# Designing a minibinder against a DUF3263 protein

The binder covered a surface formed by a short loop and parts of the nearby helices, with a mix of aromatic, aliphatic and charged side chains. This surface belongs to the target, a DUF3263 domain-containing protein from Nocardiaceae.

Target sequence: MTPNERSILEFAERWHRFDGGDEYILPTFGITPAVFYQRVLRLLIVGNSNGMDMPTCELLRQLCYRKLALLRPERTPINGALKLPASPPECA

Starting design, a helical minibinder of 85 residues: MERLKRQAVRNADALLKKVSDKIARAYLIGLMRDVRAATTADQFRRLQDKLGRVAKLSGGVSAEFSRELRKIKRILRKAERIAAN

Each trial made a change to the best design so far, called the incumbent. All structures and effects on binding described here were computed, and none was measured in a laboratory.

## Trial 1: V54W

When V54W was put into the binder, predicted affinity for the target fell. V54, in helix 3, had rested against F18 in the target's loop. The variant could not be placed reliably on the target, so its contacts were unknown, but tryptophan may have been too large for the space.

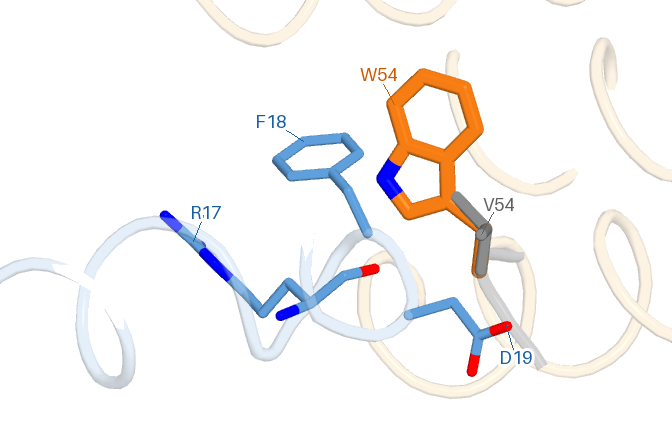
V54W laid onto the earlier design's pose, with the old side chain gray, the new one orange, and target R17, F18 and D19 blue. Throughout, dashed lines are the polar contacts of just the one model drawn; some don't hold up in repeat predictions, and the text doesn't count them.

## Trial 2: V54F

Following V54F, the modelled complex showed impaired binding. Again, valine's contact with target F18 gave way to an uncertain placement. Both aromatic replacements lost, suggesting that this position had room only for a compact side chain. V54 stayed.

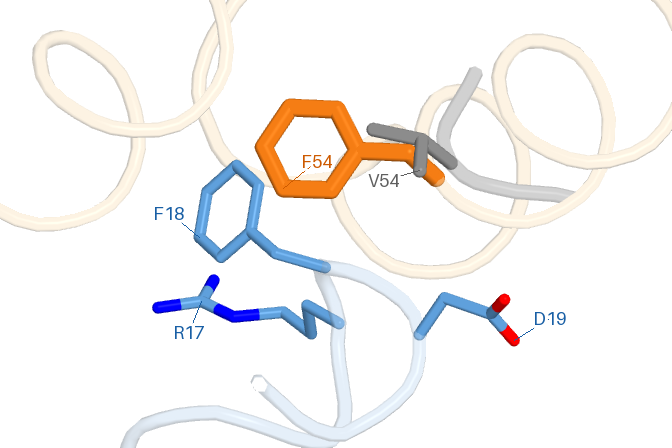
V54F laid onto the earlier design's pose, with target R17, F18 and D19.

## Trial 3: S58N

Variant S58N had higher predicted affinity than the incumbent and replaced it. The serine, in helix 3, had made no consistent contact with the target. Asparagine lay against target R17 and hydrogen-bonded to it, including to its backbone. The longer amide probably reached partners that serine's hydroxyl could not. Elsewhere, binder V61 gained contact with target R17, while binder R33 lost its salt bridge to target E23.

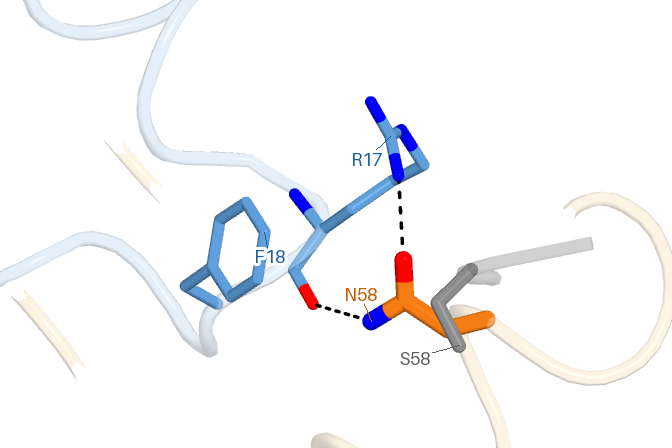
S58N beside target R17 and F18.

## Trial 4: F65L

Applied to the incumbent, F65L was predicted to disfavor binding strongly. F65, in helix 4, had touched target F18, whereas the leucine variant gave no trustworthy bound structure. Leucine is also hydrophobic, so the reach or flat face of the ring probably mattered. F65 was retained.

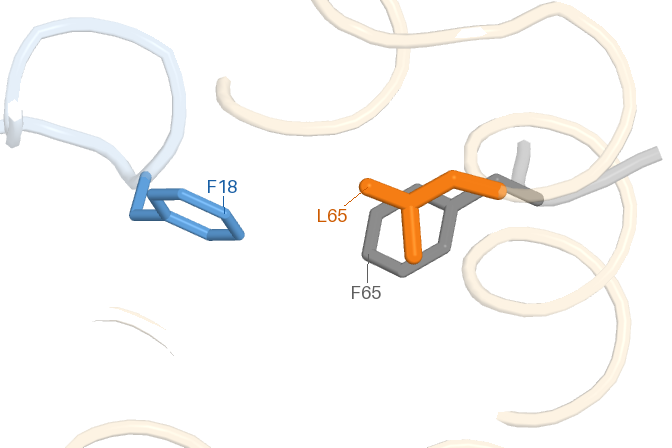
F65L beside target F18.

## Trial 5: I23E

With I23E in the binder, predicted affinity rose, and the change was carried forward. The isoleucine, in helix 2, had sat against target R14, W15 and F18. Glutamate preserved those contacts and added a salt bridge to R14, while binder A26 gained contact with target Y24. Glutamate's methylene groups plausibly supplied packing while holding its negative charge at a suitable distance from the arginine.

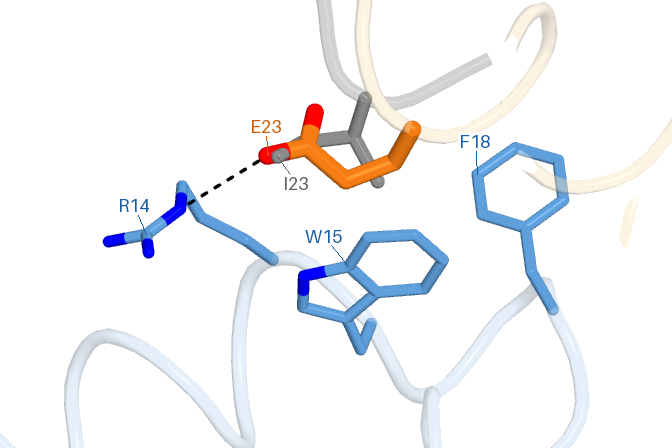
I23E with target R14, W15 and F18.

## Trial 6: N58E

Following N58E, computed binding was severely impaired. Asparagine's hydrogen bonds to target R17 disappeared, and glutamate found no lasting partner. Binder V61 shifted from target R17 to F18, and binder D21 formed a salt bridge with target R17.

An acid near an arginine looks attractive, but a carboxylate cannot donate a hydrogen bond as an amide can. That difference, or the added length, may have unsettled the interface. N58 stayed.

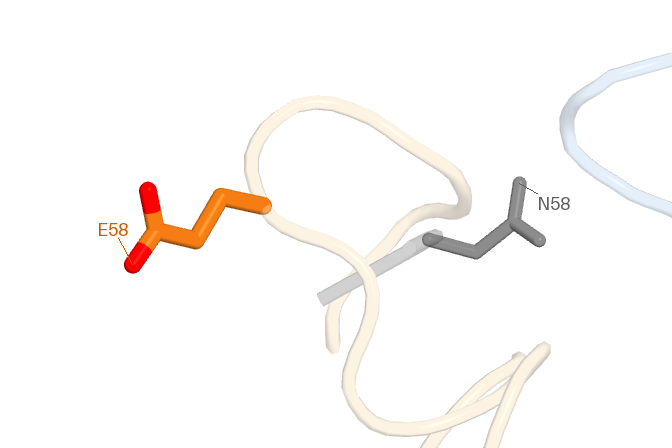
N58E with the old binder laid onto the new pose and no target residue near enough to draw.

## Trial 7: E23D

The binder variant E23D had far lower predicted affinity than the incumbent and was dropped. Like glutamate, aspartate touched target R14, W15 and F18 and formed the salt bridge to R14, so the local contacts did not explain the loss. Binder V61 did lose contact with target R17, hinting that the shorter acid held its partner only by shifting the binder.

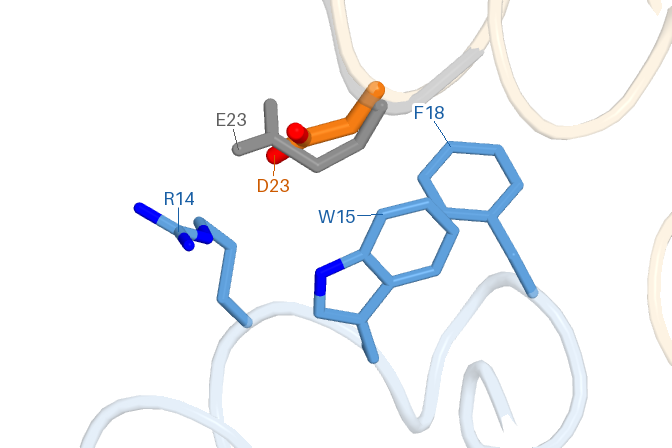
E23D with the old binder laid onto the new pose, beside target R14, W15 and F18.

## Trial 8: E23W

Applied to the incumbent, E23W strongly disfavored modelled binding. Tryptophan still met target R14, W15 and F18, but the salt bridge to R14 was gone. A broad ring, even among aromatic neighbors, apparently could not substitute for a well-placed charge.

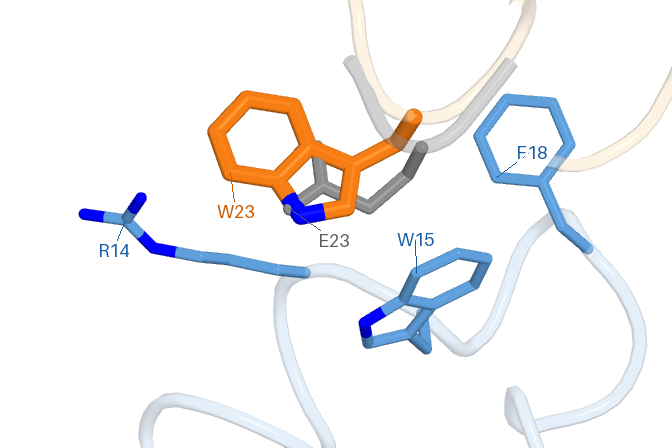
E23W with target R14, W15 and F18.

## Trial 9: E23Y

When E23Y was put into the binder, predicted affinity fell sharply. Tyrosine likewise kept contact with target R14, W15 and F18 while giving up the salt bridge. Taken together, the variants suggested that this position needed both glutamate's charge and its length. The binder kept E23.

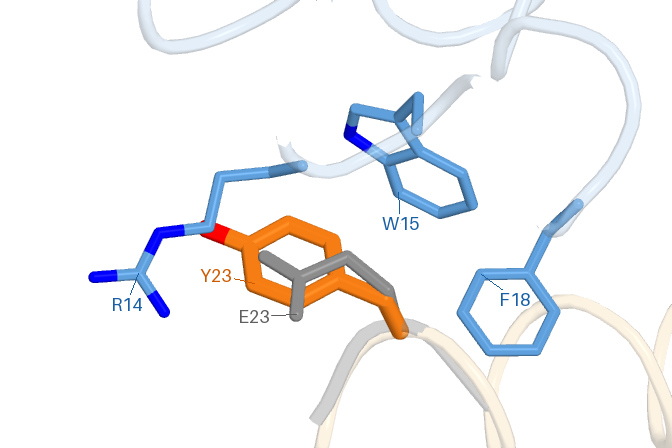
E23Y with target R14, W15 and F18.

## Trial 10: R53Q

Following R53Q, the complex showed much weaker predicted binding. R53, in helix 3, had formed a salt bridge with target D19 and leaned against target R66, despite sharing its positive charge. Glutamine engaged neither consistently. The attraction to D19 and the packing probably outweighed any repulsion between the arginines, and R53 was retained.

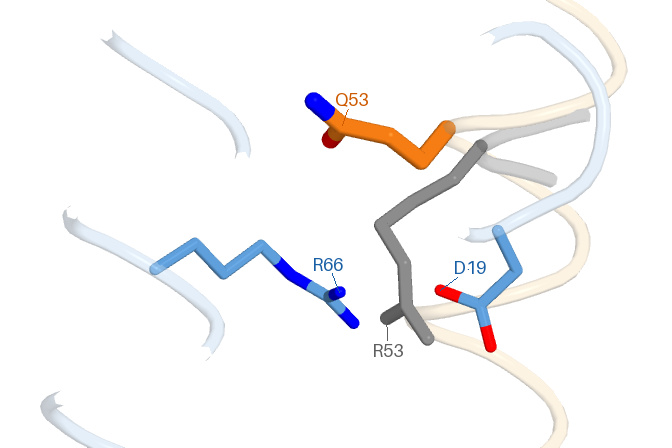
R53Q with target D19 and R66.

## Trial 11: V61Q

Variant V61Q had lower computed affinity than the incumbent and was set aside. Both side chains touched target R17 from helix 3, so the contacts offered no clear explanation. A small nonpolar residue may simply have fitted better against the arginine than a flexible, polar one.

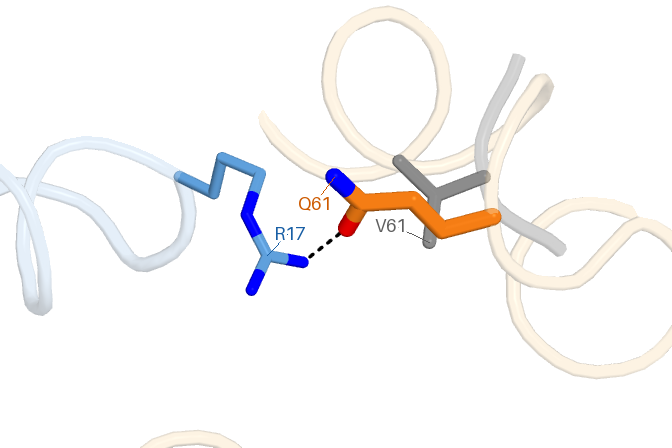
V61Q beside target R17.

## Trial 12: A26L

Applied to the incumbent, A26L was predicted to favor binding, and it was kept. The alanine, in helix 2, had touched target W15 and Y24, whereas leucine touched only W15 in this model. The gain therefore involved no new partner. Leucine's larger hydrophobic surface may have covered the tryptophan ring more fully.

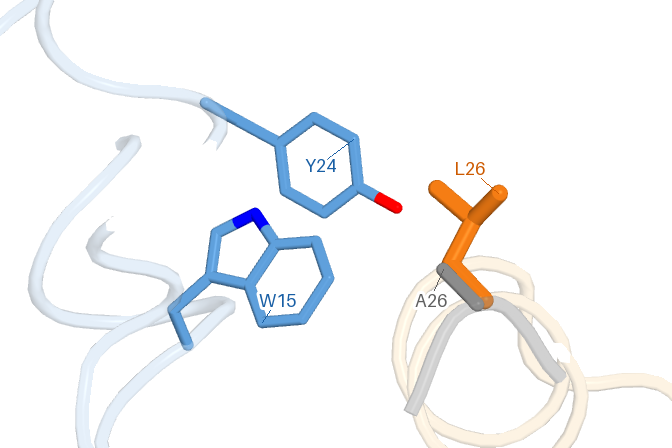
A26L with target W15 and Y24.

## Trial 13: F44L

With F44L in the binder, predicted affinity held roughly steady, and the incumbent stayed. Neither side chain at this helix 3 position made persistent contact with the target. The same substitution had been costly at binder position 65, suggesting that the ring's value depended on having a partner across the interface.

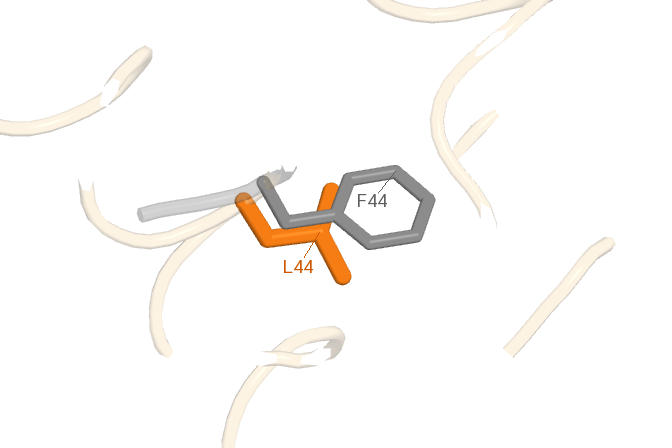
F44L, with no target residue close enough to draw.

## Trial 14: N58Y

Following N58Y, modelled binding was greatly impaired. Tyrosine lay against target R17 and F18 but lacked asparagine's hydrogen bonds to R17. Serine, glutamate and tyrosine had all missed those bonds, supporting the inference that this site rewarded precise polar geometry over charge or bulk. N58 remained.

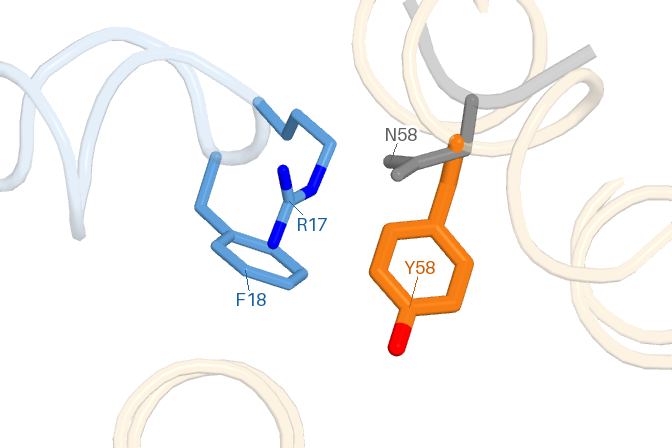
N58Y with target R17 and F18.

## Trial 15: Y27F

Variant Y27F had higher predicted affinity and became the incumbent. Both rings met target F18 from helix 2, so the contacts alone did not account for the gain. Phenylalanine lacks only tyrosine's hydroxyl, and removing it may have avoided the cost of partly burying a polar group.

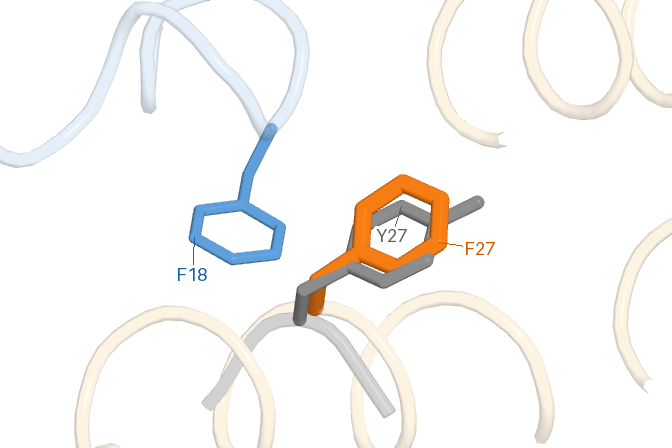
Y27F beside target F18.

## Trial 16: L57Q

Applied to the incumbent, L57Q disfavored computed binding and was not kept. The leucine, in helix 3, had spanned target R17 and L59, while glutamine retained only R17. Losing the hydrophobic contact between the leucines was the likely cause.

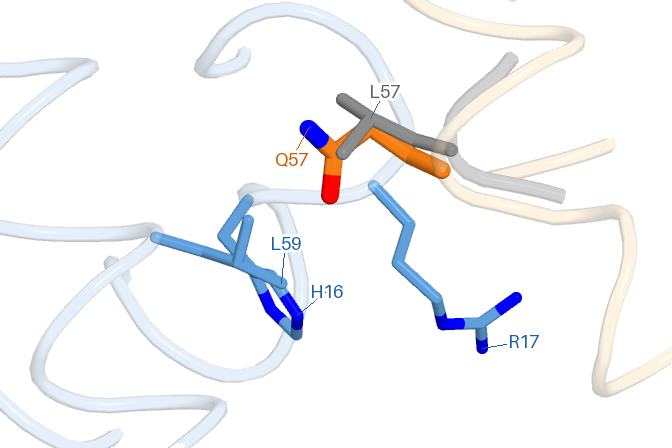
L57Q with target H16, R17 and L59.

## The best design

The best design carried I23E + A26L + Y27F + S58N and was predicted to bind far better than the start, with a confidently modelled interface. In that model, binder R33 again formed its salt bridge with target E23, binder L26 reached target Y24 as well as W15, and binder N58 also touched target F18.

Final sequence: MERLKRQAVRNADALLKKVSDKEARLFLIGLMRDVRAATTADQFRRLQDKLGRVAKLNGGVSAEFSRELRKIKRILRKAERIAAN

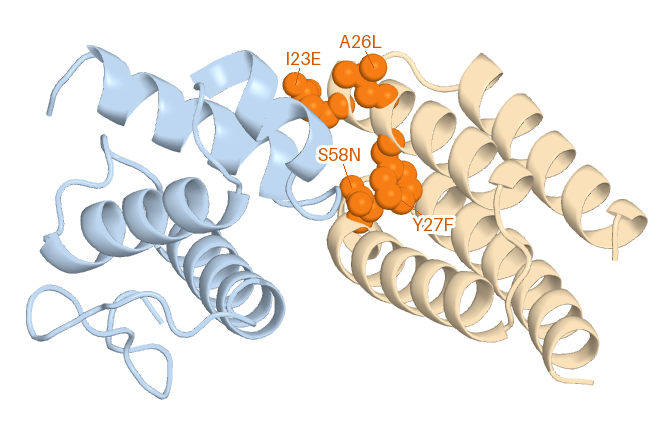
The whole final complex, with the target pale blue, the binder pale orange, and side chains that differ from the start as orange spheres.

## What this target wants from a binder

The predictions favored a closely fitted hydrophobic surround for target F18, with small A24 and V54 alongside aromatic F27 and F65 on the binder. They also favored aliphatic binder residues nearby: L26 against target W15, L57 against target R17 and L59, and V61 against target R17.

The preferred polar contacts were specific. Binder position 23 did best with glutamate paired to target R14, position 53 with arginine paired to target D19, and position 58 with asparagine hydrogen-bonded to target R17.

On the binder, the predictions argued against large rings at 23, 54 and 58, a shorter acid at 23, glutamate at 58, glutamine at 53, 57 or 61, and leucine in place of the ring at 65.